The surface covered here belongs to ribosome-binding factor A from Kangiella: a largely helical face rich in charged side chains, with a strand beside it. The binder is a nanobody, numbered sequentially along its chain rather than by an antibody scheme. All structures and binding effects are computed, not measured, and may be mistaken.

Target: MSQARANRVADQIQRELALVFQREMKDPRLGLATVSAVEVSSDLQNAKVFVTFLGKDEKEEIEEALEVVRGAAGFLRSKLAKEMRMRSVPALRFFFDKSIQEGQRMTSLIEKARSEDKKAAGKQDTSDKDDHS

Starting nanobody: QVQLQESGGGLVQAGGSLRLSCAASGRTSSIYQMGWYRQAPGKERELVATISRRGTTFYADSVRGRFTIARDNAKNTVYLQMNSLNPEDTAVYYCNALADDESGDWPIEYWGQGTQVTVSS

Structure prediction before any mutation:
């Protein structure tokens, strides 16, 4: 019962926090921050929030963005309370999601390789298509 | 394992200023954010301002430009400078800290006892 409620609160936090980031967090050090996962304690008092920062690969950049978000924990909680109409929103702790960064890096390498393959194939196809057009 | 002690509240006339202090003691190295909340009679507790370990600040819209939060890491103390006070700022002000638990996985929230601020017209 309480675990199912914690999971629902976590899902709602994830959705609403993404919107709050976009609207309220104007700090350029953040870049494009995304919420990859939220875990809420069974007593609903605390939440772990996992984030990624698009385009930030360097340790110092990631640490700087995390520091900004962590300093905003109470501010973000306050915005969530208004959006979710909850009297008590869990306290927030932000973590960098290294698994998402690694997956994004691998996807980018695959997409670059596929783009290079498409250029090679497109050059052959473009020669054929240019003959028809 | 963290104790918070507020001071600096009191009675002030509208347009005046007050400076609140919050001293943290105990396991202070685990704190990643400190802040101030307030609760007026008959109202819900609301955020005033937060500050990160490195000094990044955030403010509620109602106090932006009038209040300044700052920290003195050497003293483990956070201050709230409140300028241009009006009667709507009357409330009990609470110091708040968010810290890591022993494992570093979950936040722990700490509150002070509160200090009364009264702004007379």
């Amino acid at each position: 019962m309480s675990q199912a409620r914690a999971n629902r609160v976590a899902d709602q936090i994830q959705r609403e926090l993404a919107l709050v980031f976009q609207r309220e967090m104007k700090d350029p050090r953040l870049g494009l921050a995304t919420v990859s996962a939220v875990e809420v304690s069974s007593d609903l008092q605390n939440a772990k929030v996992f984030v990624t920062f698009l385009g930030k690969d360097e340790k110092e950049e990631i640490e700087e963005a995390l520091e900004v978000v962590r300093g905003a924990a109470g501010f973000l909680r306050s915005k969530l309370a208004k959006e979710m109409r909850m009297r008590s929103v869990p306290a927030l702790r932000f973590f960098f999601d290294k698994s998402i960064q690694e997956g994004q890096r691998m996807t980018s390498l695959i997409e670059k390789a596929r783009s290079e393959d498409k250029k090679a194939a497109g050059k052959q196809d473009t020669s054929d298509k240019d003959d028809h057009s | 394992q963290v104790q918070l002690q507020e001071s600096g509240g009191g009675l002030v006339q509208a347009g005046g200023s007050l400076r609140l202090s919050c001293a943290a003691s105990g396991r202070t190295s685990s704190i990643y954010q400190m802040g101030w909340y307030r609760q007026a009679p008959g109202k819900e507790r609301e955020l005033v301002a937060t500050i990160s370990r490195r000094g990044t600040t955030f403010y509620a819209d109602s106090v932006r430009g009038r209040f300044t939060i700052a920290r003195d890491n050497a003293k483990n103390t956070v201050y709230l400078q409140m300028n241009s006070l009006n009667p709507e700022d009357t409330a009990v002000y609470y110091c708040n800290a968010l810290a890591d638990d022993e494992s570093g996985d979950w936040p722990i929230e700490y509150w002070g006892q509160g200090t009364q601020v009264t702004v007379s017209s």

At the start, binder Gln33, Leu47, Thr50 and Phe58 lie along the target's stretch from Gly71 to Ser78, while the CDR3 loop reaches toward target Asn46 and Arg93. Each variant is made from the running best and compared with it.

What does W106R/P107E do in CDR3?

Prediction: a gain, making this the running best. Trp106 lay across the target around Ser41, Asn46 and Lys48, whereas Arg106 only grazes the surface. Glu107 keeps proline's packing on target Arg93, whose charge may suit it, but gives up the other contacts. The pose shifts, and binder Arg54 gains a salt bridge to target Glu63. Neither replacement can be credited alone.

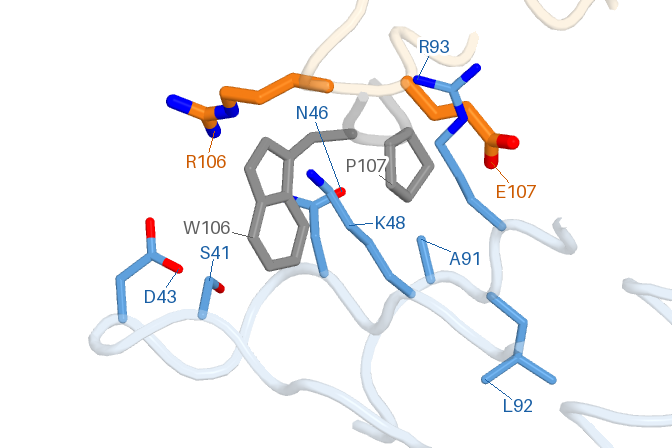
W106R/P107E near target Asn46, Lys48 and Arg93, with old side chains gray, new ones orange and target residues blue. Each close-up shows one of several predicted models, with close polar atoms joined by dashes; a bond that most other predictions lack is treated as absent in the text.

What follows from R54I/R106W, in CDR2 and CDR3?

Prediction: affinity falls sharply. Arg54 paired with target Glu63 and Glu67, which isoleucine cannot do, and position 106 regains a bulky ring. The variant has no reliable pose, so the cause stays open.

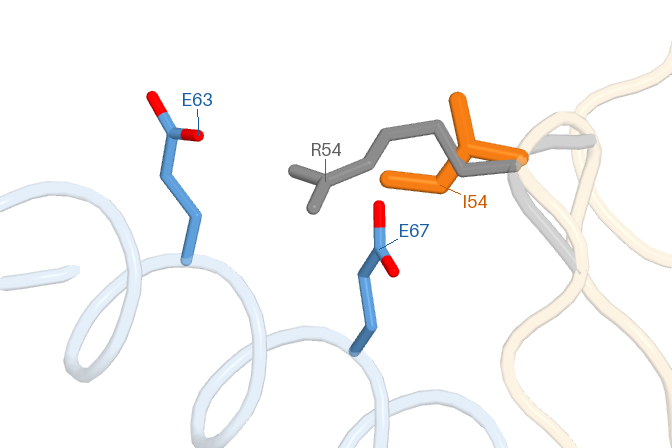
R54I, overlaid on the earlier pose, beside target Glu63 and Glu67.

How does F58M/G104Q fare, in the same two loops?

Prediction: a large loss. The ring of Phe58 rested on target Gly71, Ala72 and Phe75, and the backbone of Gly104 hydrogen-bonded to target Arg93. Flexible methionine may cover that patch less well, but no dependable complex emerges to show it.

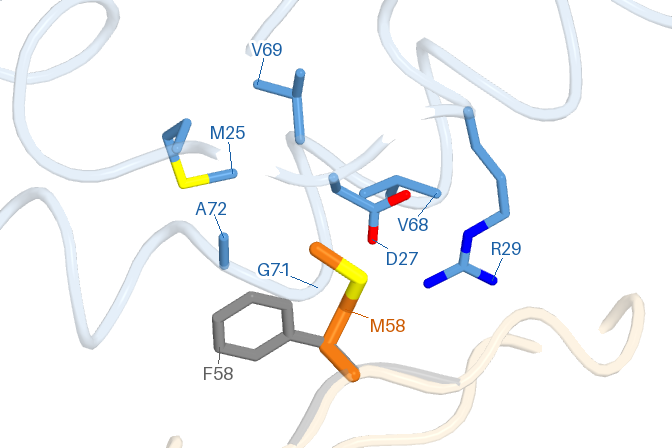
F58M, overlaid on the earlier pose, near target Met25, Gly71 and Ala72.

And if the pair is R54I/E107A?

Prediction: the calculation favors it, and both replacements are carried forward. Ile54 gives up the salt bridges but still packs on target Glu67. Ala107 stays against target Arg93 and adds a backbone hydrogen bond to Asn46. As the pose shifts, binder Tyr32 settles on target Arg70. Evidently position 54 can do without a charge, and the earlier loss with R54I depended on its context.

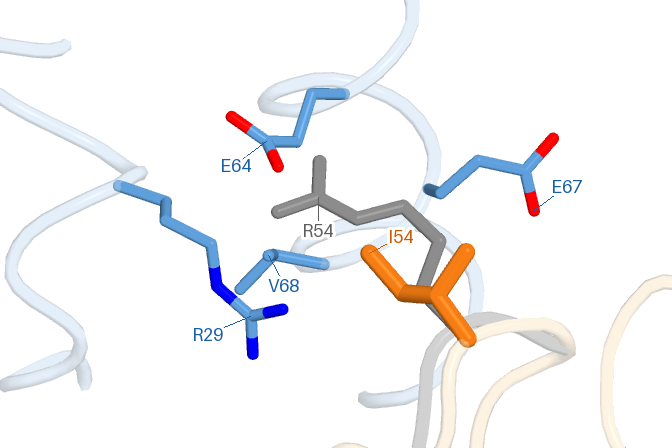
R54I near target Arg29, Glu64 and Glu67, with the old binder overlaid on the new pose.

What comes of R53H/I54V, side by side in CDR2?

Prediction: a steep fall in affinity. Arg53 packed on target Glu67 and formed a salt bridge with it; the shorter, mostly neutral histidine hardly reaches it. Val54 still packs on Glu67, which points suspicion toward position 53.

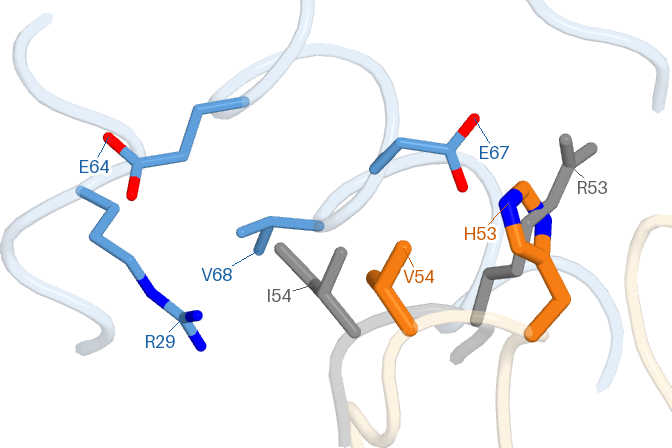
R53H/I54V with target Arg29, Glu64, Glu67 and Val68.

Where does Y32R/E109P, in CDR1 and CDR3, lead?

Prediction: it is strongly disfavored. Tyr32 packed on target Arg70 and hydrogen-bonded to the backbone of Leu92, while Glu109 paired with target Arg77. The variant brings positive charge toward an arginine and removes a salt bridge. Either could hurt, but its placement is too uncertain to tell.

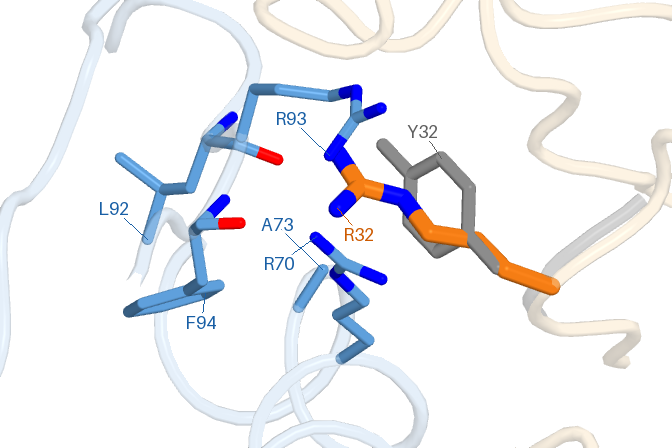
Y32R, overlaid on the earlier pose, near target Arg70, Leu92 and Arg93.

What about Y32P/R53K, in CDR1 and CDR2?

Prediction: a large loss. Pro32 loses the tyrosine's contacts and merely brushes target Gly71. Lys53 remains positive yet scarcely meets target Glu67, suggesting that arginine's reach and shape matter as well as its charge. The two effects cannot be separated.

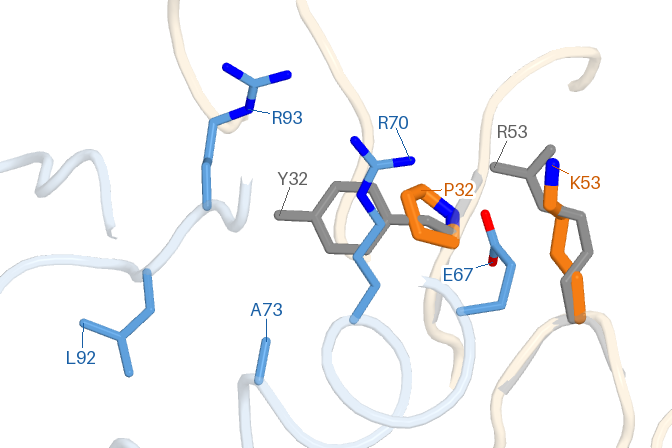
Y32P/R53K with target Glu67, Arg70 and Leu92.

How is I54N/D105W received, in CDR2 and CDR3?

Prediction: affinity drops steeply, with no trustworthy pose. Polar asparagine replaces the isoleucine that packed on target Glu67, and tryptophan removes the acid that paired with target Lys48. Both may contribute.

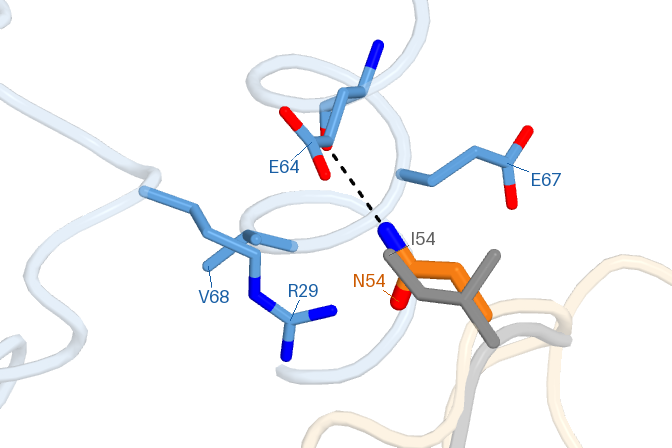
I54N among target Arg29, Glu64, Glu67 and Val68.

What happens with Y59M/R106E, in those same loops?

Prediction: affinity rises, and this becomes the running best. Position 59 only skims target Phe75, before and after. Glu106 loses arginine's salt bridge to target Asp43 and its packing on Asn46, and lies marginally against Arg93. Binder Ile54 gains a backbone hydrogen bond to target Arg29, but Tyr32 and Ala107 lose hydrogen bonds and Asp105 its salt bridge. An acid may suit the basic surroundings, though the contacts do not really explain the gain.

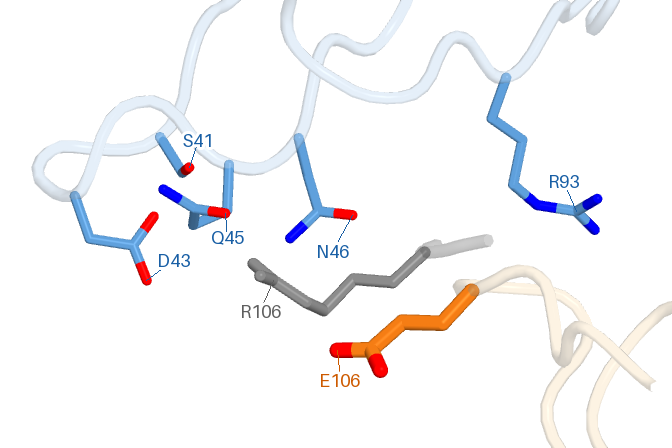
R106E near target Asp43, Asn46 and Arg93.

Now what of G55R/D105Y, again in CDR2 and CDR3?

Prediction: the calculation strongly disfavors it and finds no convincing pose. Gly55 sat just within reach of target Arg29, where another arginine could crowd and repel. Asp105 lay loosely by target Lys48, Arg93 and Phe95, and tyrosine removes a charge that may complement the two basic residues.

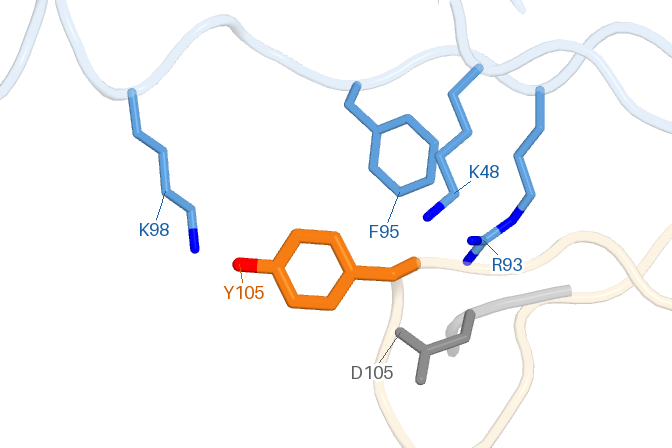
D105Y near target Lys48, Arg93 and Phe95.

What is the effect of Y32F/G104T, in CDR1 and CDR3?

Prediction: essentially no change, so the running best stays. Phe32 packs on target Arg70 as tyrosine did, suggesting that the hydroxyl is dispensable. Thr104 loses glycine's backbone hydrogen bond to target Arg93, while neighboring Asp105 gains a salt bridge to target Lys48 and packing on Phe95, perhaps in compensation.

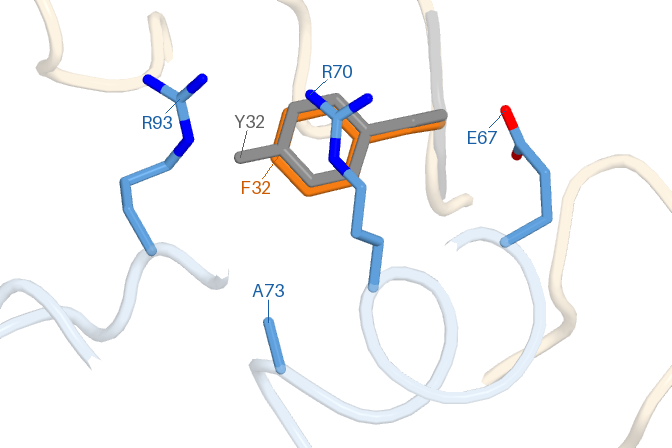
Y32F beside target Glu67, Arg70 and Arg93.

How does F58K/G104D compare, in CDR2 and CDR3?

Prediction: a heavy loss, without a settled pose. Phe58 covered target Met25, Gly71, Ala72 and Phe75, a nonpolar patch that should be a poor home for lysine's charge. Asp104 might also disturb the backbone contact with target Arg93, although threonine has shown that glycine is not indispensable.

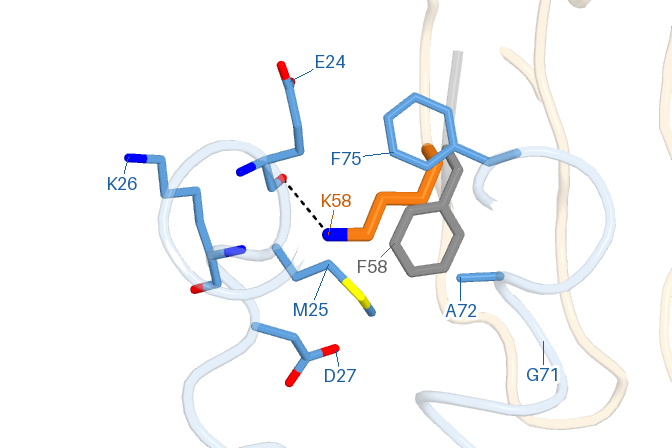
F58K near target Met25, Gly71, Ala72 and Phe75.

What does S52D/L98F bring to these loops?

Prediction: affinity falls a long way. Ser52 lightly touched target Glu67 and Gly71, and Leu98 lightly touched target Ala73 and Gly74. Aspartate could repel Glu67 and phenylalanine could crowd the helix, but there is no credible complex to confirm either.

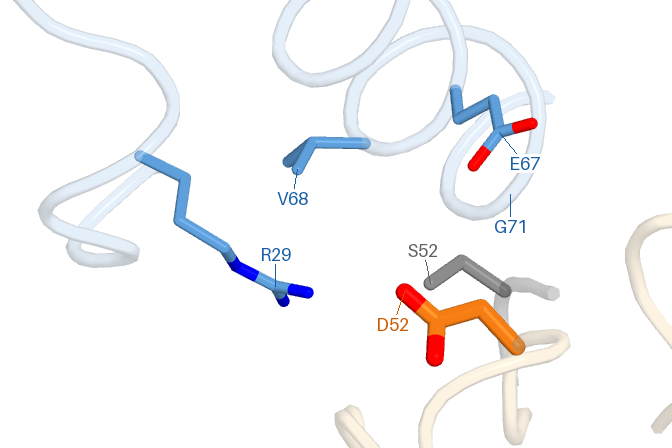
S52D near target Glu67, Val68 and Gly71.

And F58Y/D100R, also in CDR2 and CDR3?

Prediction: strongly disfavored, with the binder's position unresolved. Asp100 formed salt bridges with target Arg70 and Arg93, so reversing its charge plausibly turns attraction into repulsion. Tyr58 adds a hydroxyl at the nonpolar patch, but its own cost is unknown.

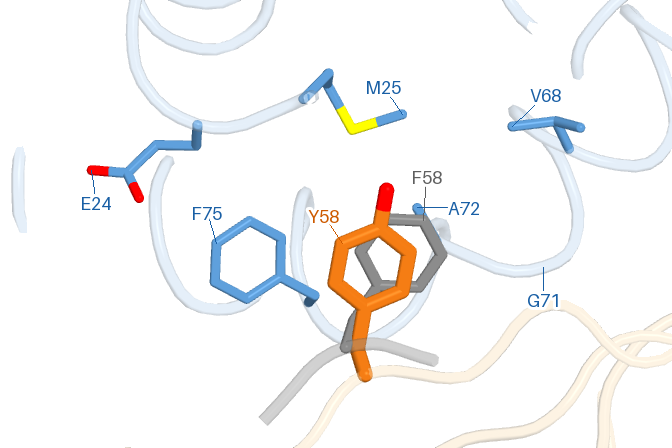
F58Y near target Met25, Ala72 and Phe75.

What results from F58I/D105N, in the same loops?

Prediction: a large loss, and no firm pose. Isoleucine is nonpolar but lacks the flat ring that lay on target Gly71 and Phe75. Asn105 keeps roughly the shape of aspartate while dropping its charge near target Lys48 and Arg93.

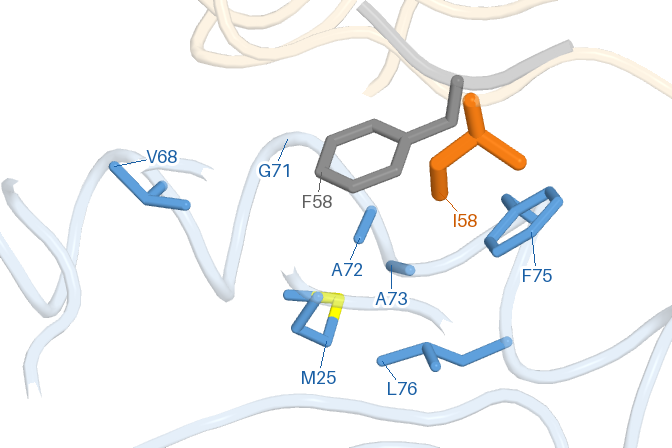
F58I, overlaid on the earlier pose, near target Met25, Gly71 and Phe75.

The best design overall is the one reached with Y59M/R106E. It differs from the start by R54I/Y59M/W106E/P107A, has a confidently modelled interface, and shows a large predicted gain over the starting nanobody.

Final nanobody: QVQLQESGGGLVQAGGSLRLSCAASGRTSSIYQMGWYRQAPGKERELVATISRIGTTFMADSVRGRFTIARDNAKNTVYLQMNSLNPEDTAVYYCNALADDESGDEAIEYWGQGTQVTVSS

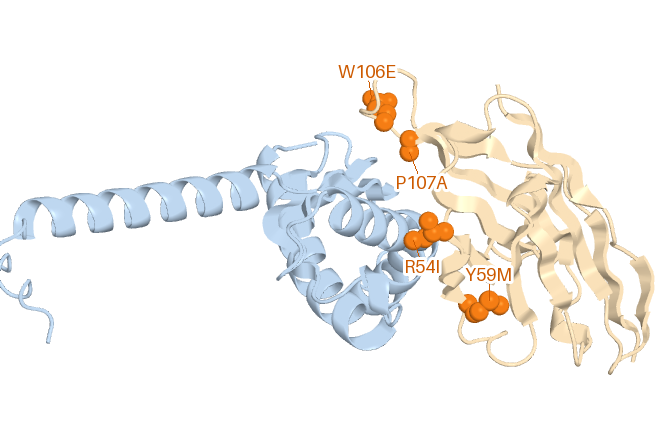
The final complex, with the target pale blue, the binder pale orange and side chains that differ from the start as orange spheres.

So what does this target want? The predictions favor close cover of its helical face, with Phe58 on the nonpolar patch at target Met25, Gly71, Ala72 and Phe75, and Leu47 alongside. Binder Gln33 and Thr50 hydrogen-bond to the exposed backbone there. An aromatic ring at 32 suits target Arg70, and Ile54 packs between target Arg29, Glu64 and Glu67.

Around that center they favor complementary charges: binder Arg53 against target Glu67, Asp100 between target Arg70 and Arg93, and probably an acid at 105. Framework Glu44, Asp61 and Arg64 pair with target Arg87, Lys79 and Glu24 respectively, though these were never varied. Small Ala107 fits against target Arg93, and position 106 needs no large contact.

The predictions argue against replacing Phe58 or Arg53, removing the ring at 32, taking the acids from 100 and 105, or placing like charges opposite target Glu67 and Arg29. Because every variant changed two residues, each of these preferences remains an inference.